Editing a nanobody against a rhodanese-like protein

The starting design was a nanobody that sat with all three binding loops against a patch of helix, strand and loop on a rhodanese-like domain-containing protein from Coprobacillaceae. All structures and outcomes here were computed, with no affinity measurements behind them.

Target: MFFKRKEVVKTIEFNHAYEEFQNNMNIILLCVDDDLKFDVRHPVDAQCYPARLIDRHAKKDLDPTATYYVYALAAGTAHEGARKLVKAGFKVYDLGSLVDFRGPEEGNSVKQKRHKH

Starting design: QVQLVESGGGMVQPGGSLRLSCAASGFTRNNFRMSWVRRAPGKGPEWVSTISPNGDYTDYADSVKGRFTISRDNAKNTLYLQMNSLKPEDTALYYCAKNNPVHILKYDYWGQGTQVTVSS

Predicted structure:
Amino acid sequence: MFFKRKEVVKTIEFNHAYEEFQNNMNIILLCVDDDLKFDVRHPVDAQCYPARLIDRHAKKDLDPTATYYVYALAAGTAHEGARKLVKAGFKVYDLGSLVDFRGPEEGNSVKQKRHKH
Amino acid sequence: QVQLVESGGGMVQPGGSLRLSCAASGFTRNNFRMSWVRRAPGKGPEWVSTISPNGDYTDYADSVKGRFTISRDNAKNTLYLQMNSLKPEDTALYYCAKNNPVHILKYDYWGQGTQVTVSS
Repeated sequence: MFFKRKEVVKTIEFNHAYEEFQNNMNIILLCVDDDLKFDVRHPVDAQCYPARLIDRHAKKDLDPTATYYVYALAAGTAHEGARKLVKAGFKVYDLGSLVDFRGPEEGNSVKQKRHKH
Repeated sequence: QVQLVESGGGMVQPGGSLRLSCAASGFTRNNFRMSWVRRAPGKGPEWVSTISPNGDYTDYADSVKGRFTISRDNAKNTLYLQMNSLKPEDTALYYCAKNNPVHILKYDYWGQGTQVTVSS
């Protein structure tokens, strides 16, 4: 049972990772919270893929050739989502909690319209 | 605003070649797959080809493999489809499409298409 064996997930400090993300087209900055939390606030250009979808849908939905920098509002959620994505075969780095992020943000808390910048 | 504009379609004899282009504008990042999708008369949409953001991964429908080549030039924000050894069954309206980065079977935007007609 994979539950008894932890997947090894590499980590990167969030703000350093964001700089890499801004400069590399092959990186997707991925929030694994539910859409409502993502919509409130998120780093500019982040994408949302809730962790609850990973086990059943990620292999079909997500680009297997991309690199995923994973975060969530809570660090535990980020770690869980990252582990599930590694198990599914994706290239993943765990950024931890949005609380540590100091870069540009967007979302409903900033009086935003629907996404797509 | 986001725009995708296809061009390069036309009429060609069986065995001929065409090169389709797709000009993309209004995107802030090129971190997504692009695809060609076609719609033959009286049929639903058929996926033709896809290419990764940096161009290092490509894939094709079995019906076109070996005859069609997808490519992209990110400096020009342009997607291409080189179509060789064309057959009458390749007759269709060809669409350029941007894949959703986290639902890659979904398309966020596509153009109005360019007509390819293969006939004697």

Numbering runs sequentially along each chain, without an antibody scheme, and edited residues are always the binder's. Its first loop, CDR1, reached target Phe21, Met25, Asp45 and Asp63, while CDR2 rested on target Thr65. CDR3 lay across target Gln47 and Tyr49 and alongside Asp61 to Asp63. This was the initial working design, the one to beat.

The first variant was Pro101→His + Ile104→Pro, in CDR3. Pro101 had leaned on target Gln47; Ile104 had touched target Leu62 and Asp63 and shared a backbone hydrogen bond with Asp61. It greatly underperformed in silico, with no reliable pose. Proline lacks a backbone NH and restricts the chain's shape, so it may have disrupted that bond.

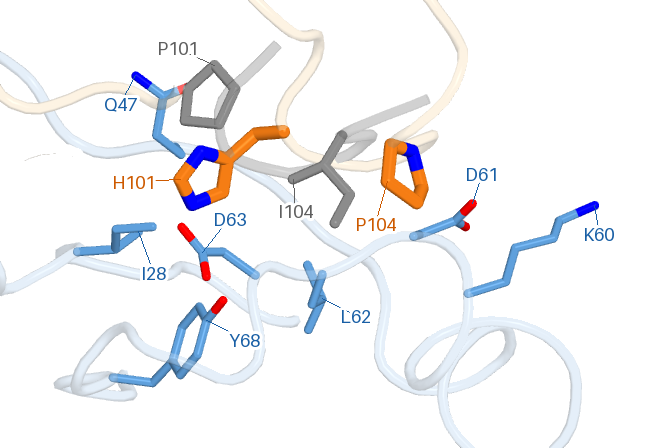
Pro101→His + Ile104→Pro overlaid near target Gln47 and Asp61, with old side chains gray, new ones orange and target residues blue. These views use one predicted model apiece and draw its polar contacts as dashes; the description keeps to bonds found in a majority of the models.

In Asn31→Ile + Leu105→Asp, the CDR1 asparagine had rested on target Met25, and the CDR3 leucine had grazed target Lys60. The predicted effect was strongly negative. An acid beside lysine might seem attractive, but the placement was too uncertain to show a pairing or explain the loss.

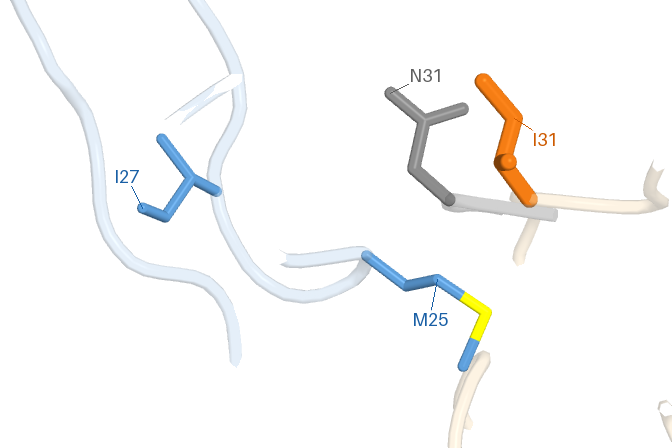
Asn31→Ile overlaid beside target Met25 and Ile27.

Val102→Phe + His103→Lys changed a CDR3 valine lying against target Gln47 and Leu62, and a histidine against target Tyr49. The pair was expected to hurt badly. No dependable contacts emerged; perhaps phenylalanine was too bulky for the valine's space.

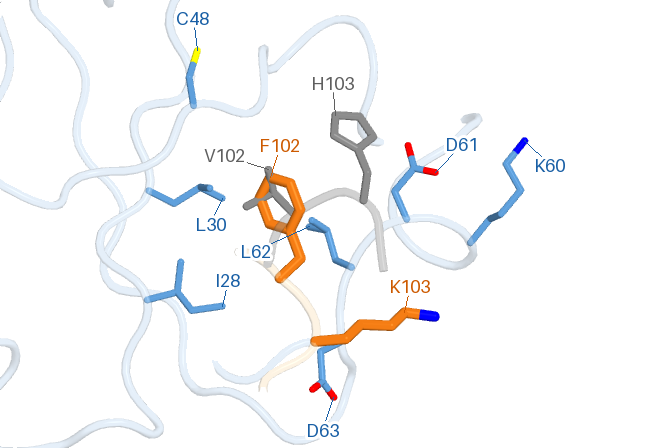
Val102→Phe + His103→Lys near target Leu30, Asp61 and Leu62.

Lys98→Trp + His103→Lys replaced the same histidine on target Tyr49, plus a CDR3 lysine without a lasting target contact. This variant underperformed heavily in silico and could not be placed with confidence. Suspicion fell on the shared Lys103, although it was never tested alone.

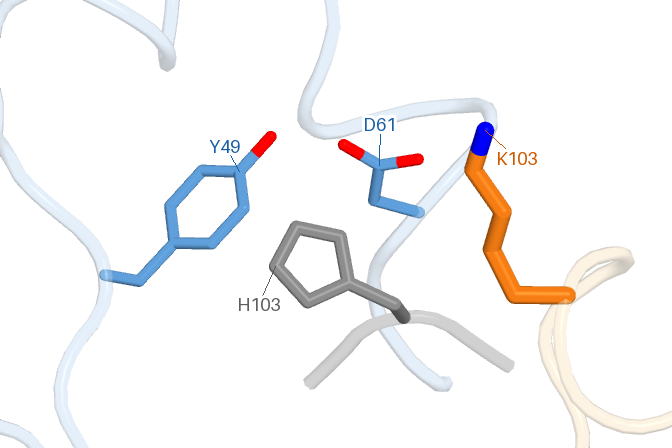
His103→Lys overlaid beside target Tyr49 and Asp61.

Arg33→Ala + Lys106→Glu altered the CDR1 arginine salt-bridged to target Asp63 and a CDR3 lysine with no regular target partner. The predicted effect was sharply negative, and the pose uncertain. Alanine cannot pair with an acid, so losing the bridge was a plausible cause.

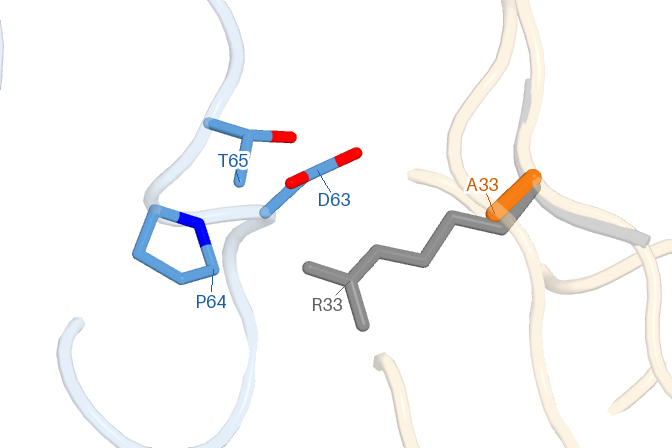
Arg33→Ala overlaid near target Asp63, Pro64 and Thr65.

Ile104→Pro + Tyr109→Asn revisited the isoleucine bonded to target Asp61, alongside a CDR3 tyrosine that made no consistent contact. It fell far short of the working design in silico. No trustworthy pose formed, again consistent with proline disturbing the backbone pairing.

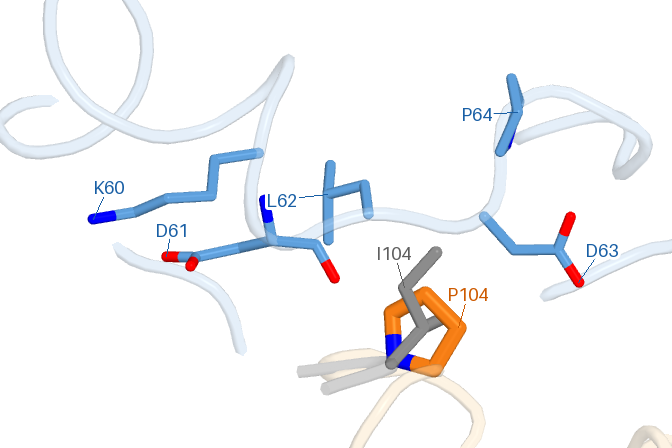
Ile104→Pro near target Asp61, Leu62 and Asp63.

Next came Asn30→Ser + Pro101→His, where CDR1's Asn30 had brushed target Met25 and Pro101 had met target Gln47. These edits were expected to hurt considerably. The interface was unresolved, though histidine may have crowded the target strand.

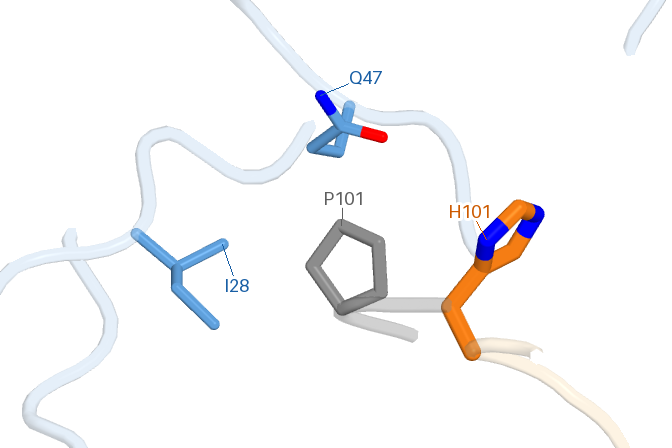
Pro101→His overlaid beside target Ile28 and Gln47.

Thr28→Leu + Tyr57→Val exchanged a CDR1 threonine just reaching target Asp45 and the CDR2 tyrosine on target Thr65. The variant underperformed by a wide margin in silico, without a convincing pose. Both edits removed hydroxyl groups near polar partners, which may have mattered.

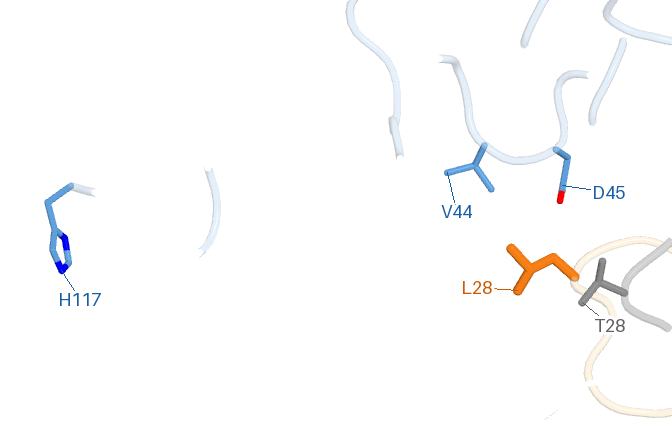
Thr28→Leu near target Val44, Asp45 and His117.

Gly26→Gln + Ser52→Leu involved CDR1 and CDR2 residues that had no stable hold on the target. The predicted effect was negative, and the placement doubtful. Contacts did not explain this result.

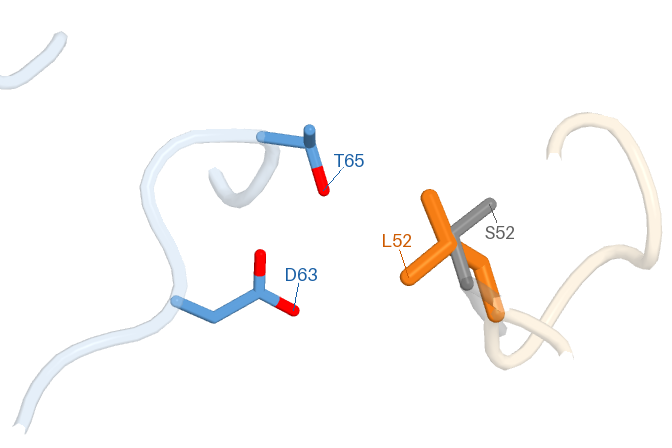
Ser52→Leu near target Asp63 and Thr65.

Tyr57→Asn + Pro101→His changed the residues resting on target Thr65 and Gln47, respectively. It was expected to hurt severely, and gave no credible pose. Every variant with His101 had fared poorly, but losing the tyrosine's broad ring could also have contributed.

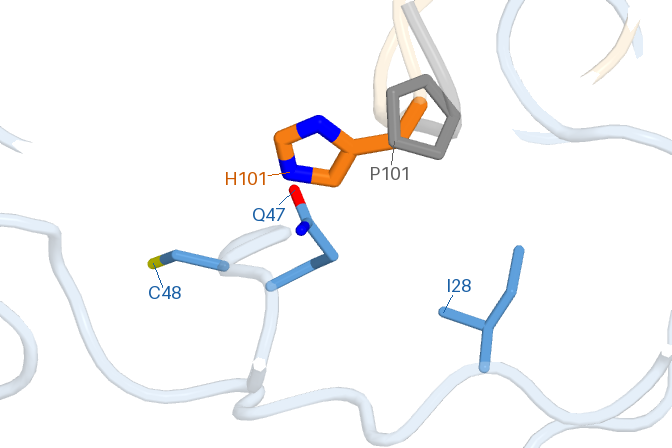
Pro101→His overlaid near target Ile28, Gln47 and Cys48.

Ile104→Ala + Leu105→Glu replaced the hydrophobic pair running along target Lys60 to Asp63. In silico it greatly underperformed, and its position was unsettled. Alanine can still make backbone hydrogen bonds, so lost side-chain packing or the added charge may have been responsible.

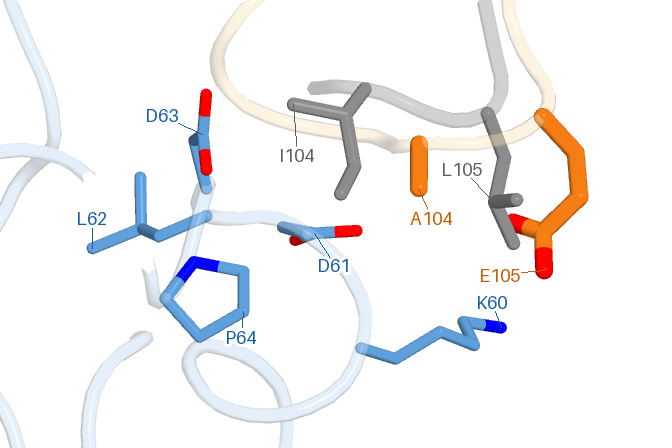
Ile104→Ala + Leu105→Glu overlaid along target Lys60 to Pro64.

Pro101→Thr + His103→Arg changed the CDR3 residues on target Gln47 and Tyr49. The predicted effect was strongly positive, and both edits entered the working design. Thr101 kept target Gln47 and added Ile28, while Arg103 kept target Tyr49 and reached Asp61. Elsewhere, binder Thr28 gained a hydrogen bond to target Asp45, binder Arg29 gained one to the backbone of target Ile27, and binder Val102 met target Tyr49. Compact threonine may have let the loop settle, and arginine's flat, charged tip may have suited a ring and an acid better than lysine's. Neither edit could be credited alone.

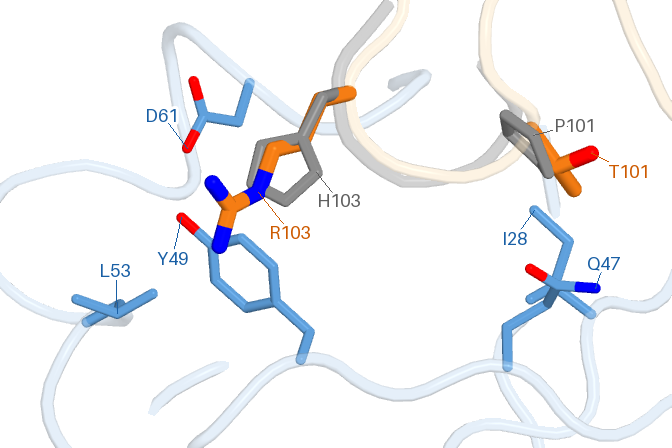
Pro101→Thr + His103→Arg with target Ile28, Gln47, Tyr49 and Asp61.

On this background came Arg29→Met + Arg33→Tyr. In CDR1, Arg29 had hydrogen-bonded to the backbone of target Phe21, Asn24 and Ile27 and lain against Phe21 and Asp45; Arg33 had paired with target Asp63. The variant badly underperformed the new working design in silico. No secure pose remained, plausibly because two charged anchors went at once.

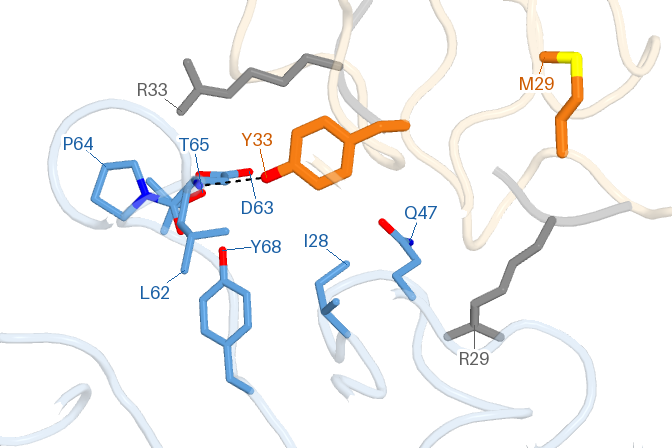
Arg29→Met + Arg33→Tyr with target Ile28, Gln47 and Asp63.

Arg33→Tyr + Asn54→Ala edited the partner of target Asp63 and a CDR2 asparagine skimming target Asn26. It was expected to hurt greatly, and its contacts could not be trusted. With Arg29 intact this time, the result added support for the importance of Arg33's salt bridge.

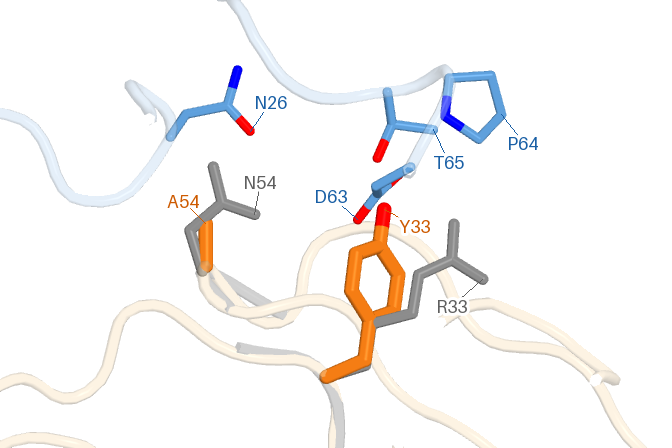
Arg33→Tyr + Asn54→Ala overlaid near target Asn26 and Asp63.

Thr28→Trp + Arg29→Asn changed the threonine bonded to target Asp45 and the arginine bonded to the target backbone around Asn24. The predicted effect was very negative, with no clear binding arrangement. Asparagine may have lacked the necessary reach and charge, or tryptophan may have been too large.

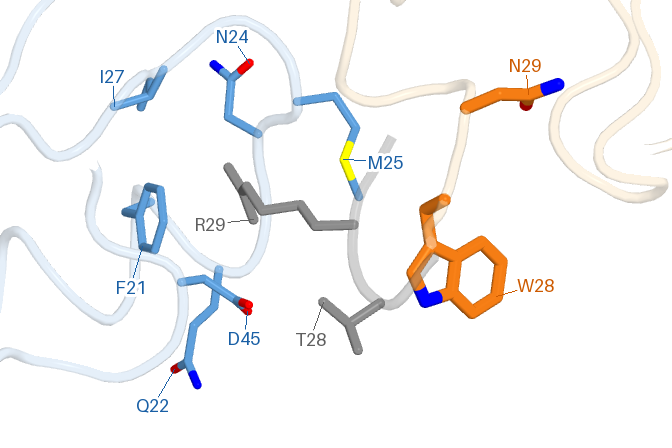
Thr28→Trp + Arg29→Asn overlaid near target Phe21, Asn24 and Asp45.

Arg29→Lys + Ser52→Asn replaced that same backbone-binding arginine and the CDR2 serine that lacked a steady partner. This variant far outperformed the working design in silico, and both edits were kept. Lys29 hydrogen-bonded to the backbone of target Phe21, Gln22 and Asn24 while staying against Phe21 and Asp45. Asn52 formed a hydrogen bond with target Thr65, and binder Asn31 gained one to the backbone of target Ile27. Lysine probably suited the exposed carbonyls at the helix end, and asparagine offered a polar group that leucine could not. Their separate contributions remained unknown.

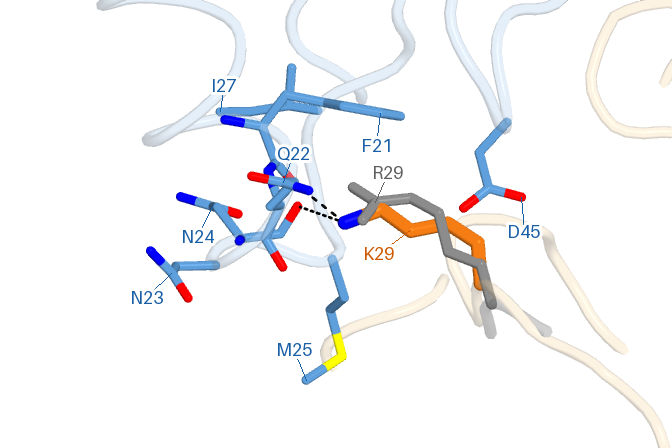
Arg29→Lys with target Phe21, Gln22, Asn24 and Asp45.

Asn30→Ile + Ile104→His altered a glancing contact with target Met25 and the residue lying along target Asp61 to Asp63. The pair was expected to hurt substantially. No reliable pose was found; polar, flat histidine may have been a poor substitute for isoleucine against target Leu62.

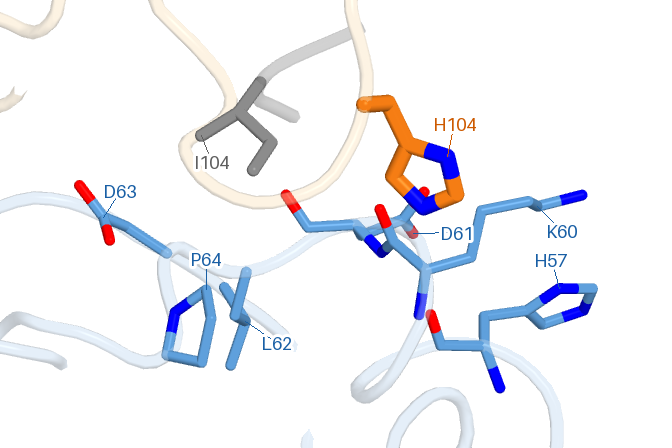
Ile104→His overlaid near target Asp61, Leu62 and Asp63.

The best design overall carried Arg29→Lys + Ser52→Asn + Pro101→Thr + His103→Arg. It far outperformed the start in silico, with a confidently predicted interface.

Final design: QVQLVESGGGMVQPGGSLRLSCAASGFTKNNFRMSWVRRAPGKGPEWVSTINPNGDYTDYADSVKGRFTISRDNAKNTLYLQMNSLKPEDTALYYCAKNNTVRILKYDYWGQGTQVTVSS

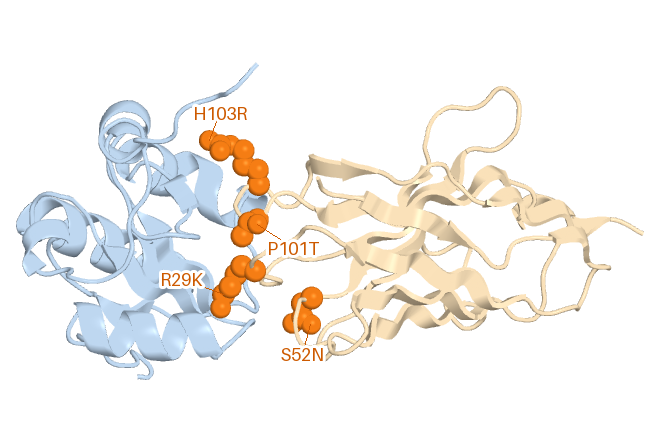
The final complex, with the target pale blue, the binder pale orange and side chains that differ from the start as orange spheres.

For this target, the predictions favored two positive anchors in the binder's CDR1: Lys29 at the target's helix end and Arg33 against target Asp63. Around them they favored small polar residues, with binder Thr28, Asn31 and Asn52 hydrogen-bonding to target Asp45, the Ile27 backbone and Thr65, respectively, and binder Tyr57 supplying a ring against Thr65. In CDR3 they favored compact Thr101 and Val102 over the target strand, Arg103 by target Tyr49 and Asp61, and hydrophobic Ile104 and Leu105, with the backbone at 104 free to pair with target Asp61.

Because edits always came in pairs, the warnings are tentative. The predictions argued against removing the binder's charge at 29 or 33, putting bulky rings at 28, 101 or 102, using lysine at 103, replacing Ile104 with proline, alanine or histidine, and placing an acid at 105.